The target was the putative SWIB domain-containing protein R508 (SWIB/MDM2 domain) of Acanthamoeba polyphaga mimivirus.

Target sequence: GFNKPQTVPQSLKDLLKINDDVLSRSKVTELMYKYFTDNKMYNSKTKREIIPNSKIKKLFGMKEGDIITFYNMQTWLKKVYNE

Starting nanobody, numbered sequentially rather than by an antibody scheme: EVQLLESGGGLVQPGGSLRLSCAASGFTSDFFFLSWVRQAPGKGPEWVSGIVWFPGATYYADSVQGRFTISRDNSKNTLYLQMNSLRAEDTAVYYCARASLALAQEMIKHGLFDSRGQGTLVTVSS

Backbone model:
Amino acid sequence: GFNKPQTVPQSLKDLLKINDDVLSRSKVTELMYKYFTDNKMYNSKTKREIIPNSKIKKLFGMKEGDIITFYNMQTWLKKVYNE
Amino acid sequence: EVQLLESGGGLVQPGGSLRLSCAASGFTSDFFFLSWVRQAPGKGPEWVSGIVWFPGATYYADSVQGRFTISRDNSKNTLYLQMNSLRAEDTAVYYCARASLALAQEMIKHGLFDSRGQGTLVTVSS
Repeated sequence: GFNKPQTVPQSLKDLLKINDDVLSRSKVTELMYKYFTDNKMYNSKTKREIIPNSKIKKLFGMKEGDIITFYNMQTWLKKVYNE
Repeated sequence: EVQLLESGGGLVQPGGSLRLSCAASGFTSDFFFLSWVRQAPGKGPEWVSGIVWFPGATYYADSVQGRFTISRDNSKNTLYLQMNSLRAEDTAVYYCARASLALAQEMIKHGLFDSRGQGTLVTVSS
């Protein structure tokens, strides 16, 4: 489940400054949203879309036209975990 | 400990309105999805509407879109559901429910949550 500890991919450890080798998907998700907030990556008008910076685009392997939403964010994370 | 307390339910005629409230406390972060989930007699839970607490993005089930409005008051840590144009099929116990943002899809699809209140009954009947 999302609360079970999992090995954290190195790319996420580097991005999010995580020292732990193992964290739950729920905790990593929380840290991701903190990162988005700290870097002001929310669309101020709609508030539904996360506007990726270059590091997030690289992390997720995003192509032109790809979007991140609160609904699809776990799908993007799944790719980072090779799931 | 997260605590959620619903209020505002009652008996109302079809076409009428009600406003539900959920007083919330015990949050340790701003990164969660707070929702209204309803359960009609003999049926499973149905997600109704939700808000990403920060930055405040709102979402609605198709069955209530245009009739219900979710909102929040950050100064009171309170979630609201304004229900207009009520129909008999809206009769249910309405729960305020919280989930990690990691569970947002599962909450919407299946009504899964980390915590919920005791519920408030809404009856729509002529």

Every structure and binding outcome here was computed, not measured.

The first candidate carried Tyr59→Leu in the binder's CDR2, and its predicted affinity came out about even with the starting design's. Leucine lay against the target's Arg48 as tyrosine had, suggesting that this contact did not need a ring. The starting design remained the incumbent.

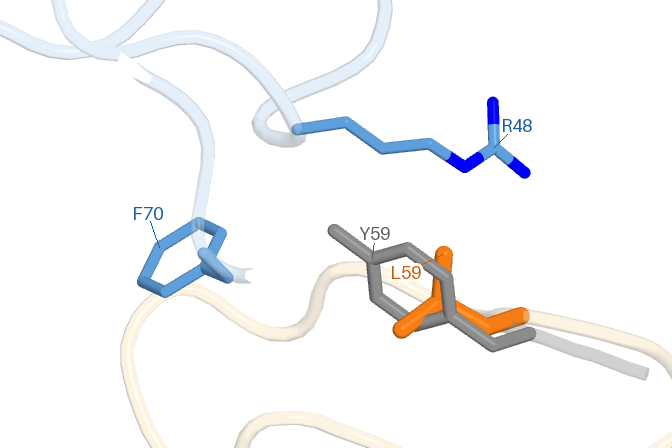
Tyr59→Leu beside target Arg48 and Phe70, with the old side chain gray, the new one orange and target residues blue. Here and below, any dashes link polar atoms that lie close in one sampled model; the description keeps to bonds found in a majority of the models.

Together, Phe54→Asn and Pro55→Asn in CDR2 and Gln105→Trp in CDR3 made the modelled interaction neither stronger nor weaker. Asn54 hydrogen-bonded to target Thr37 and Tyr42, and Asn55 to the backbone of target Lys47. However, position 55 left target Phe70, and Trp105 lacked glutamine's bond to the backbone of target Tyr71. Gains and losses may have cancelled, and none of the mutations was kept.

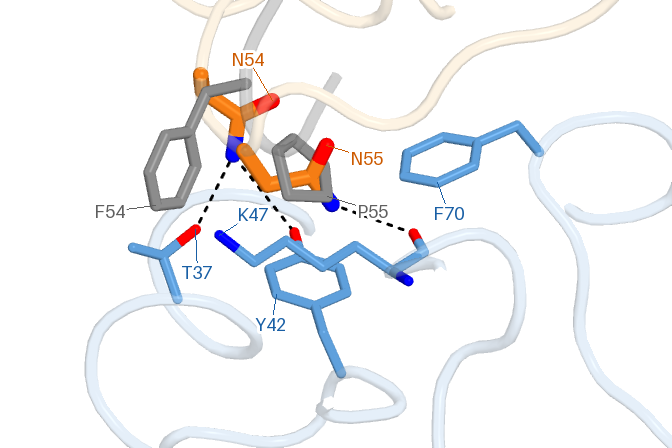
Pro55→Asn and Phe54→Asn with target Thr37, Tyr42, Lys47 and Phe70.

Taking on Ser100→Gln in CDR3 brought a predicted loss of binding. Serine had only grazed target Ser26, whereas glutamine hydrogen-bonded to both it and Asn3. But the binder's Phe31, Pro55 and Tyr59 each lost some packing, so accommodating the longer side chain may have shifted the rest of the interface.

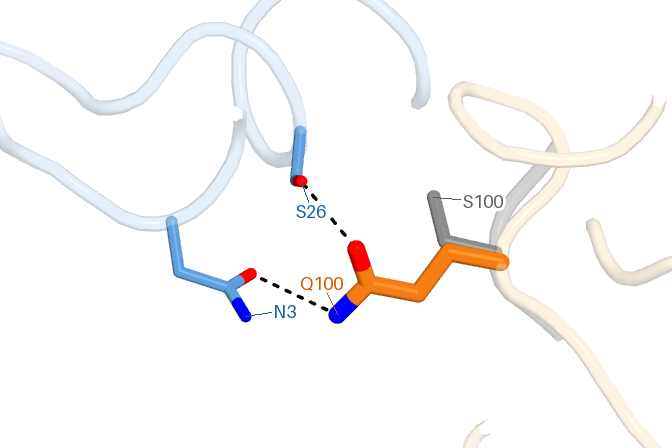
Ser100→Gln with target Asn3 and Ser26.

Within CDR2, the combination of Phe54→His, Pro55→Leu and Ala57→Val increased the computed affinity. Where Phe54 had rested on target Thr37, histidine packed against Tyr33 and hydrogen-bonded to Tyr42, as a compact polar ring can. Leu55 kept proline's contact with target Tyr42 but not with Lys47 or Phe70, and Val57 sat against target Lys47 and Arg48 as alanine had. No single mutation could be credited from this comparison, and all three passed into the new incumbent.

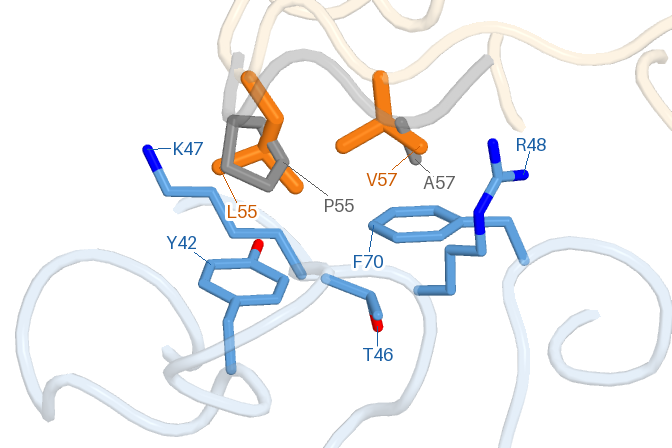
Ala57→Val and Pro55→Leu among target Tyr42, Thr46, Lys47, Arg48 and Phe70.

The candidate combining Phe33→Leu in CDR1 with His54→Tyr and Gln105→Asn was predicted to be a weaker binder than the incumbent. Binder position 33 had no consistent contact either way, and Tyr54 preserved the hydrogen bond to target Tyr42. Asn105 only brushed target Tyr71, where glutamine had packed and bonded to the backbone while also reaching Thr75. The binder's Ser100 also lost a hydrogen bond it had by now formed with target Ser26. Any of the mutations could have been responsible.

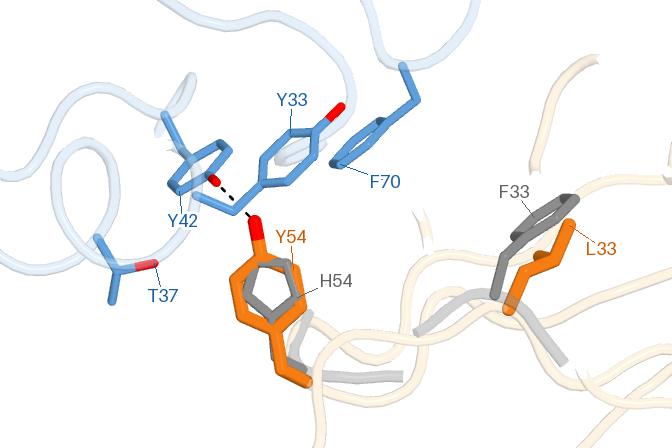
His54→Tyr and Phe33→Leu with target Tyr33, Thr37, Tyr42 and Phe70.

With Leu55→Phe, the binder appeared to hold the target less tightly in the model. The ring retained contact with target Tyr42 and reached Phe70, but the binder's neighbouring His54 lost its hold on target Tyr33 and Tyr42. The extra bulk probably displaced it.

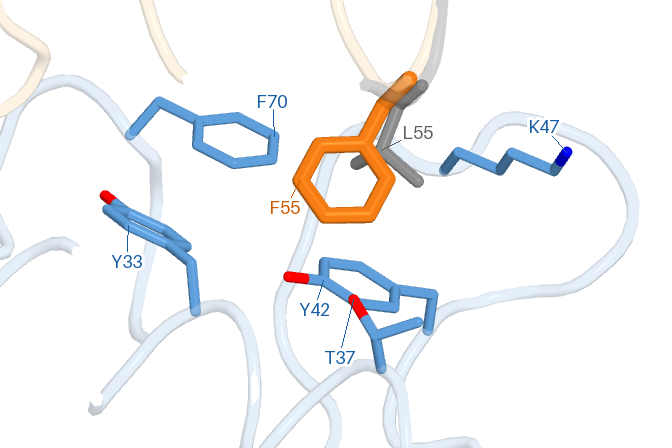
Leu55→Phe with target Tyr33, Thr37, Tyr42, Lys47 and Phe70.

Set against the incumbent, a candidate with Phe31→Trp in CDR1 and His54→Asn came out behind in predicted affinity. Tryptophan covered the same helical patch as phenylalanine, target Glu30, Tyr33 and Lys34. Asn54 found no lasting partner, and the binder's Gln105 lost its bond to the backbone of target Tyr71. Those losses offered a plausible explanation, though the two mutations were not tested separately.

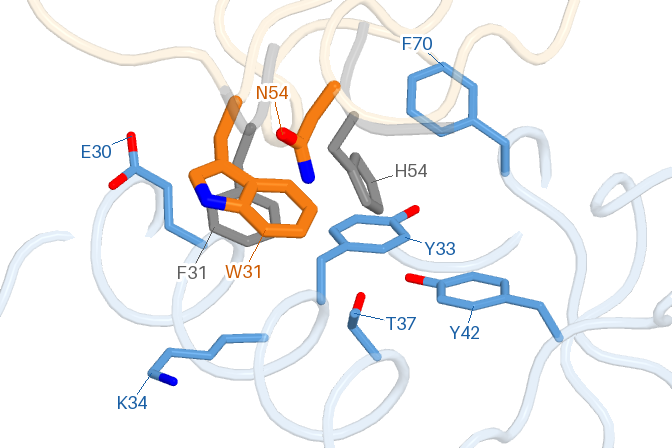
Phe31→Trp and His54→Asn near target Glu30, Tyr33, Lys34 and Tyr42.

Relative to the incumbent, Phe31→Lys made the predicted interaction far weaker. Phenylalanine had lain across target Glu30, Tyr33 and Lys34; with lysine, the binder could not be placed reliably, leaving no new contacts to interpret. A flexible, charged chain was presumably a poor substitute for a broad hydrophobic face against this helix.

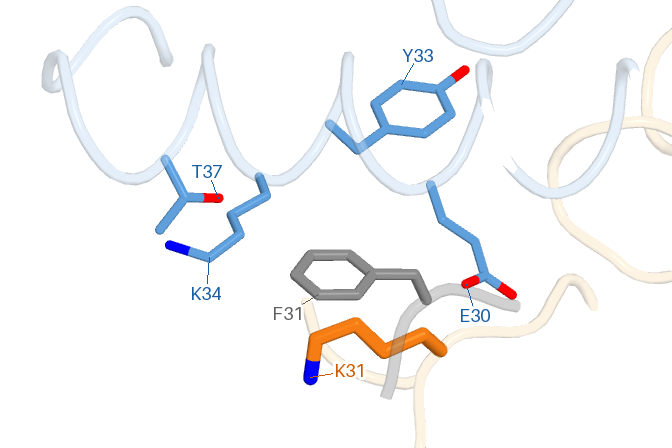
Phe31→Lys with target Glu30, Tyr33, Lys34 and Thr37.

When the binder took on Lys109→Met in CDR3, the result was a slight loss of computed binding. Neither side chain steadily touched the target. Elsewhere, binder Ser29 gained a hydrogen bond to target Glu30 while binder Ser100 lost its bond to target Ser26, but nothing at the mutated position explained the small decline.

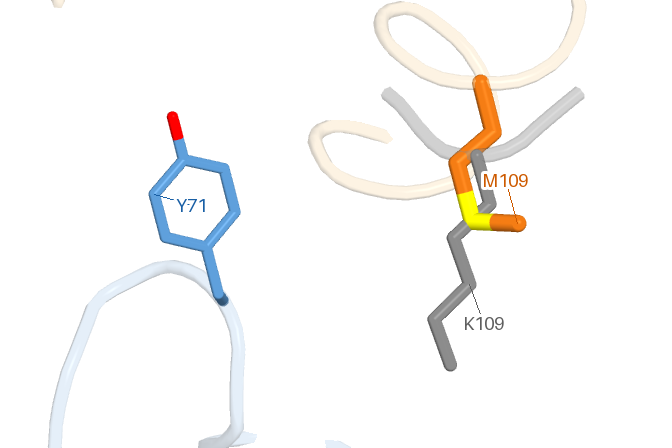
Lys109→Met shown with target Tyr71.

The His54→Leu mutation did not appreciably alter the expected affinity. Leucine packed against target Tyr42 instead of hydrogen-bonding to it, and no longer touched target Tyr33. Histidine's hydrogen bond therefore seemed dispensable when a moderately sized hydrophobic group took its place. The incumbent kept His54.

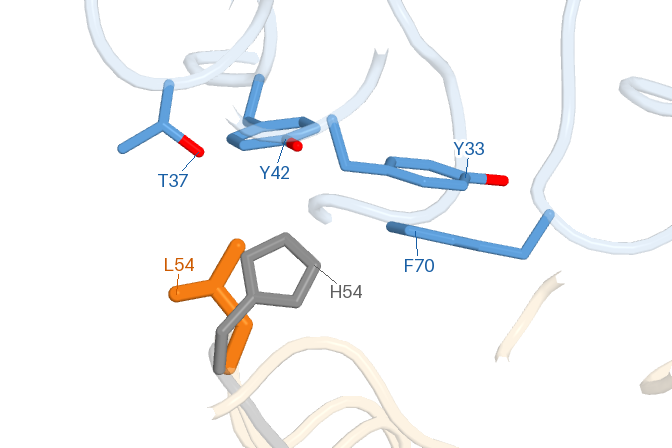
His54→Leu among target Tyr33, Thr37, Tyr42 and Phe70.

The candidate carrying His54→Phe, Val57→Glu and Tyr59→Glu was a weaker binder than the incumbent in the prediction. Both glutamates formed salt bridges with target Arg48, and Phe54 packed among target Tyr33, Tyr42 and Phe70. Yet the backbone hydrogen bond between binder Thr58 and target Arg48 disappeared, as did the bonds from binder Ser100 and Gln105 to target Ser26 and Tyr71. Complementary charges evidently were not enough to carry this combination.

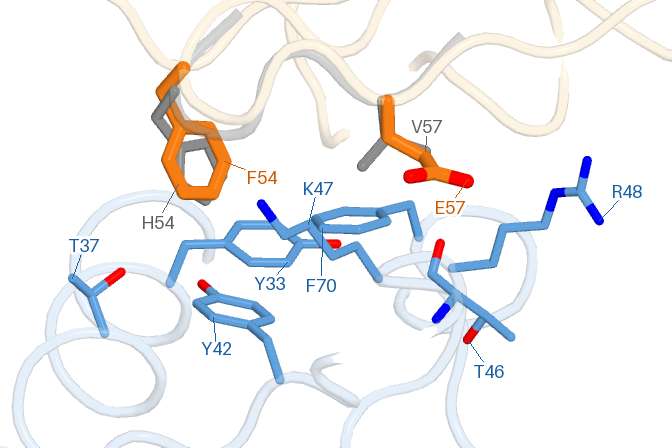
His54→Phe and Val57→Glu with target Tyr33, Tyr42, Lys47, Arg48 and Phe70.

With Leu55→Ala, the binder was predicted to grip the target more tightly. Leucine had leaned on target Tyr42, whereas alanine's methyl group met target Phe70, which the binder's Tyr59 no longer touched. A smaller residue may have let the loop settle more comfortably, although the contacts alone did not explain the gain. This candidate became the incumbent.

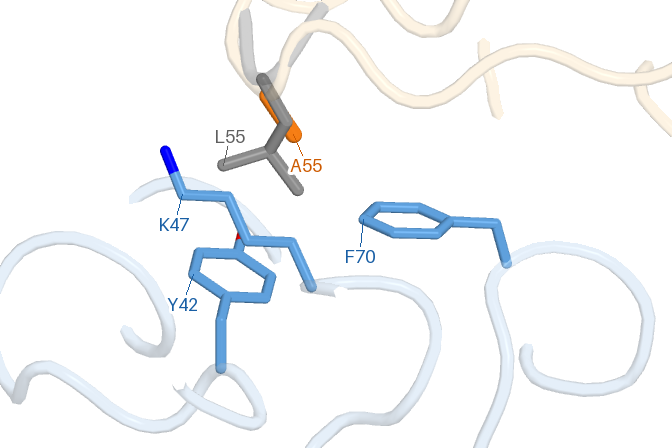
Leu55→Ala beside target Tyr42, Lys47 and Phe70.

The modelled affinity of the Ser100→Thr candidate fell behind the incumbent's. Serine had hydrogen-bonded to target Ser26, but threonine scarcely reached it, and binder Gln105 lost its bond to the backbone of target Tyr71. Threonine also carries a hydroxyl, so its added methyl group likely spoiled the fit.

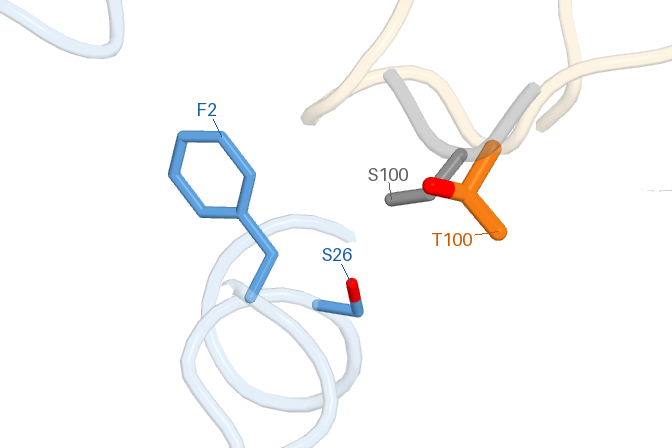
Ser100→Thr with target Phe2 and Ser26.

Pairing Ala55→Leu with Gln105→Asn made the predicted interaction stronger than the incumbent's, and both were carried forward. Position 55 returned from target Phe70 to Tyr42. Asn105 kept glutamine's packing and hydrogen bond to the backbone at target Tyr71, now on a shorter tether. The binder's Phe33 gained contact with target Phe70, and its Tyr59 with target Phe70 and Tyr71.

Only Asn105 distinguished this candidate from the earlier Leu55 incumbent, which pointed to asparagine as the source of the gain. It may have drawn those aromatic surfaces together, though this seemed to depend on context: alongside Leu33 and Tyr54, it had hardly engaged the target.

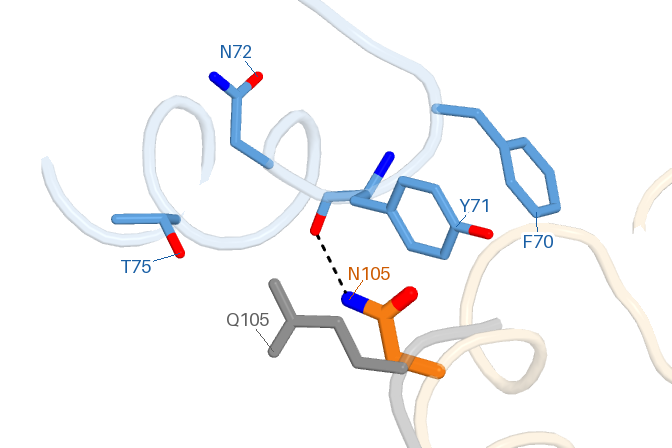
Gln105→Asn with target Phe70, Tyr71, Asn72 and Thr75.

Adopting His54→Phe on its own produced a large loss of predicted binding. Phenylalanine touched target Tyr33, Tyr42 and Phe70 but could not hydrogen-bond to Tyr42. Meanwhile binder Phe31 lost target Lys34, and binder Phe33 and Tyr59 came away from target Phe70. Since leucine had been tolerated without that hydrogen bond, the likelier problem was a larger ring disturbing the surrounding packing.

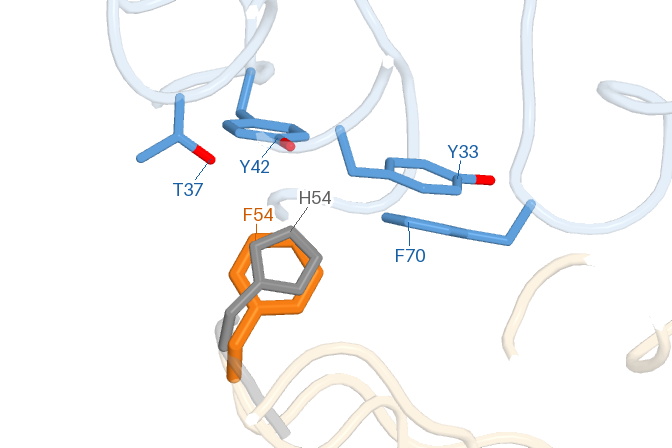
His54→Phe among target Tyr33, Thr37, Tyr42 and Phe70.

Within CDR3, Ser100→Ile plus Leu103→Phe sharply decreased the computed affinity. Isoleucine replaced serine's hydrogen bond to target Ser26 with packing against Phe2 and Ser26. Phe103 kept leucine's contact with target Phe2 and added Gln74, while binder Ala102 left target Thr29. The earlier results at position 100 made isoleucine a suspect, but Phe103 could have contributed too.

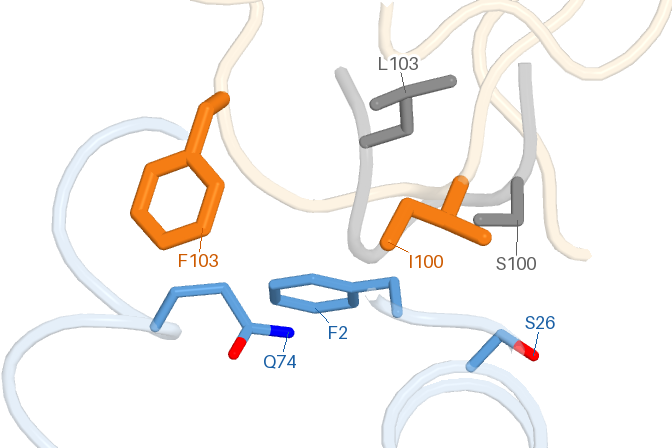
Ser100→Ile and Leu103→Phe with target Phe2, Ser26 and Gln74.

The best design of the series carried Phe54→His, Pro55→Leu, Ala57→Val and Gln105→Asn. It was predicted to bind far better than the start, with a confidently modelled interface.

Its sequence: EVQLLESGGGLVQPGGSLRLSCAASGFTSDFFFLSWVRQAPGKGPEWVSGIVWHLGVTYYADSVQGRFTISRDNSKNTLYLQMNSLRAEDTAVYYCARASLALANEMIKHGLFDSRGQGTLVTVSS

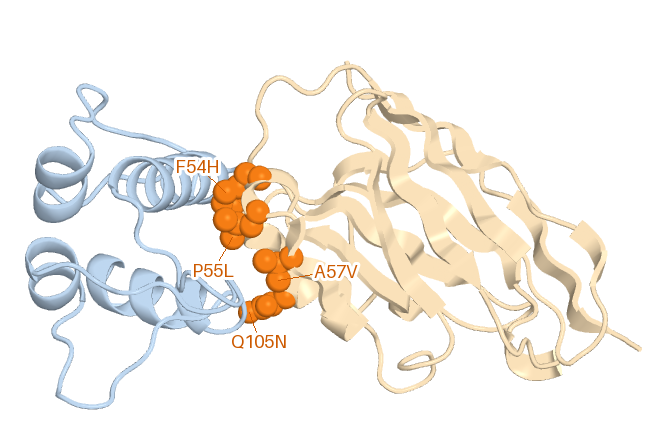
The whole final complex, with the target pale blue, the binder pale orange and side chains that differ from the start as orange spheres.

The predictions favored an aromatic face at binder position 31 against the target helix bearing Glu30, Tyr33 and Lys34, and a moderately sized residue at 54, histidine or leucine, beside target Tyr42. At 55, alanine beat leucine in a direct comparison, though leucine served in the best design. Binder Val57 and the Thr58 backbone held the target's Lys47–Arg48 loop.

In CDR3, the models preferred a small serine at 100 facing target Ser26 and a short amide at 105 bonding to the backbone of target Tyr71. Hydrophobic binder residues 101–103 covered target Phe2, Thr29 and Tyr33, while binder Phe33, Val52, Tyr59, Ala104 and Ile108 gathered around target Phe70 and Tyr71.

The predictions argued against lysine at 31, phenylalanine at 54 or 55, and every larger residue tried at 100. New hydrogen bonds, salt bridges or ring contacts were no guarantee of better predicted binding, particularly when established contacts elsewhere gave way.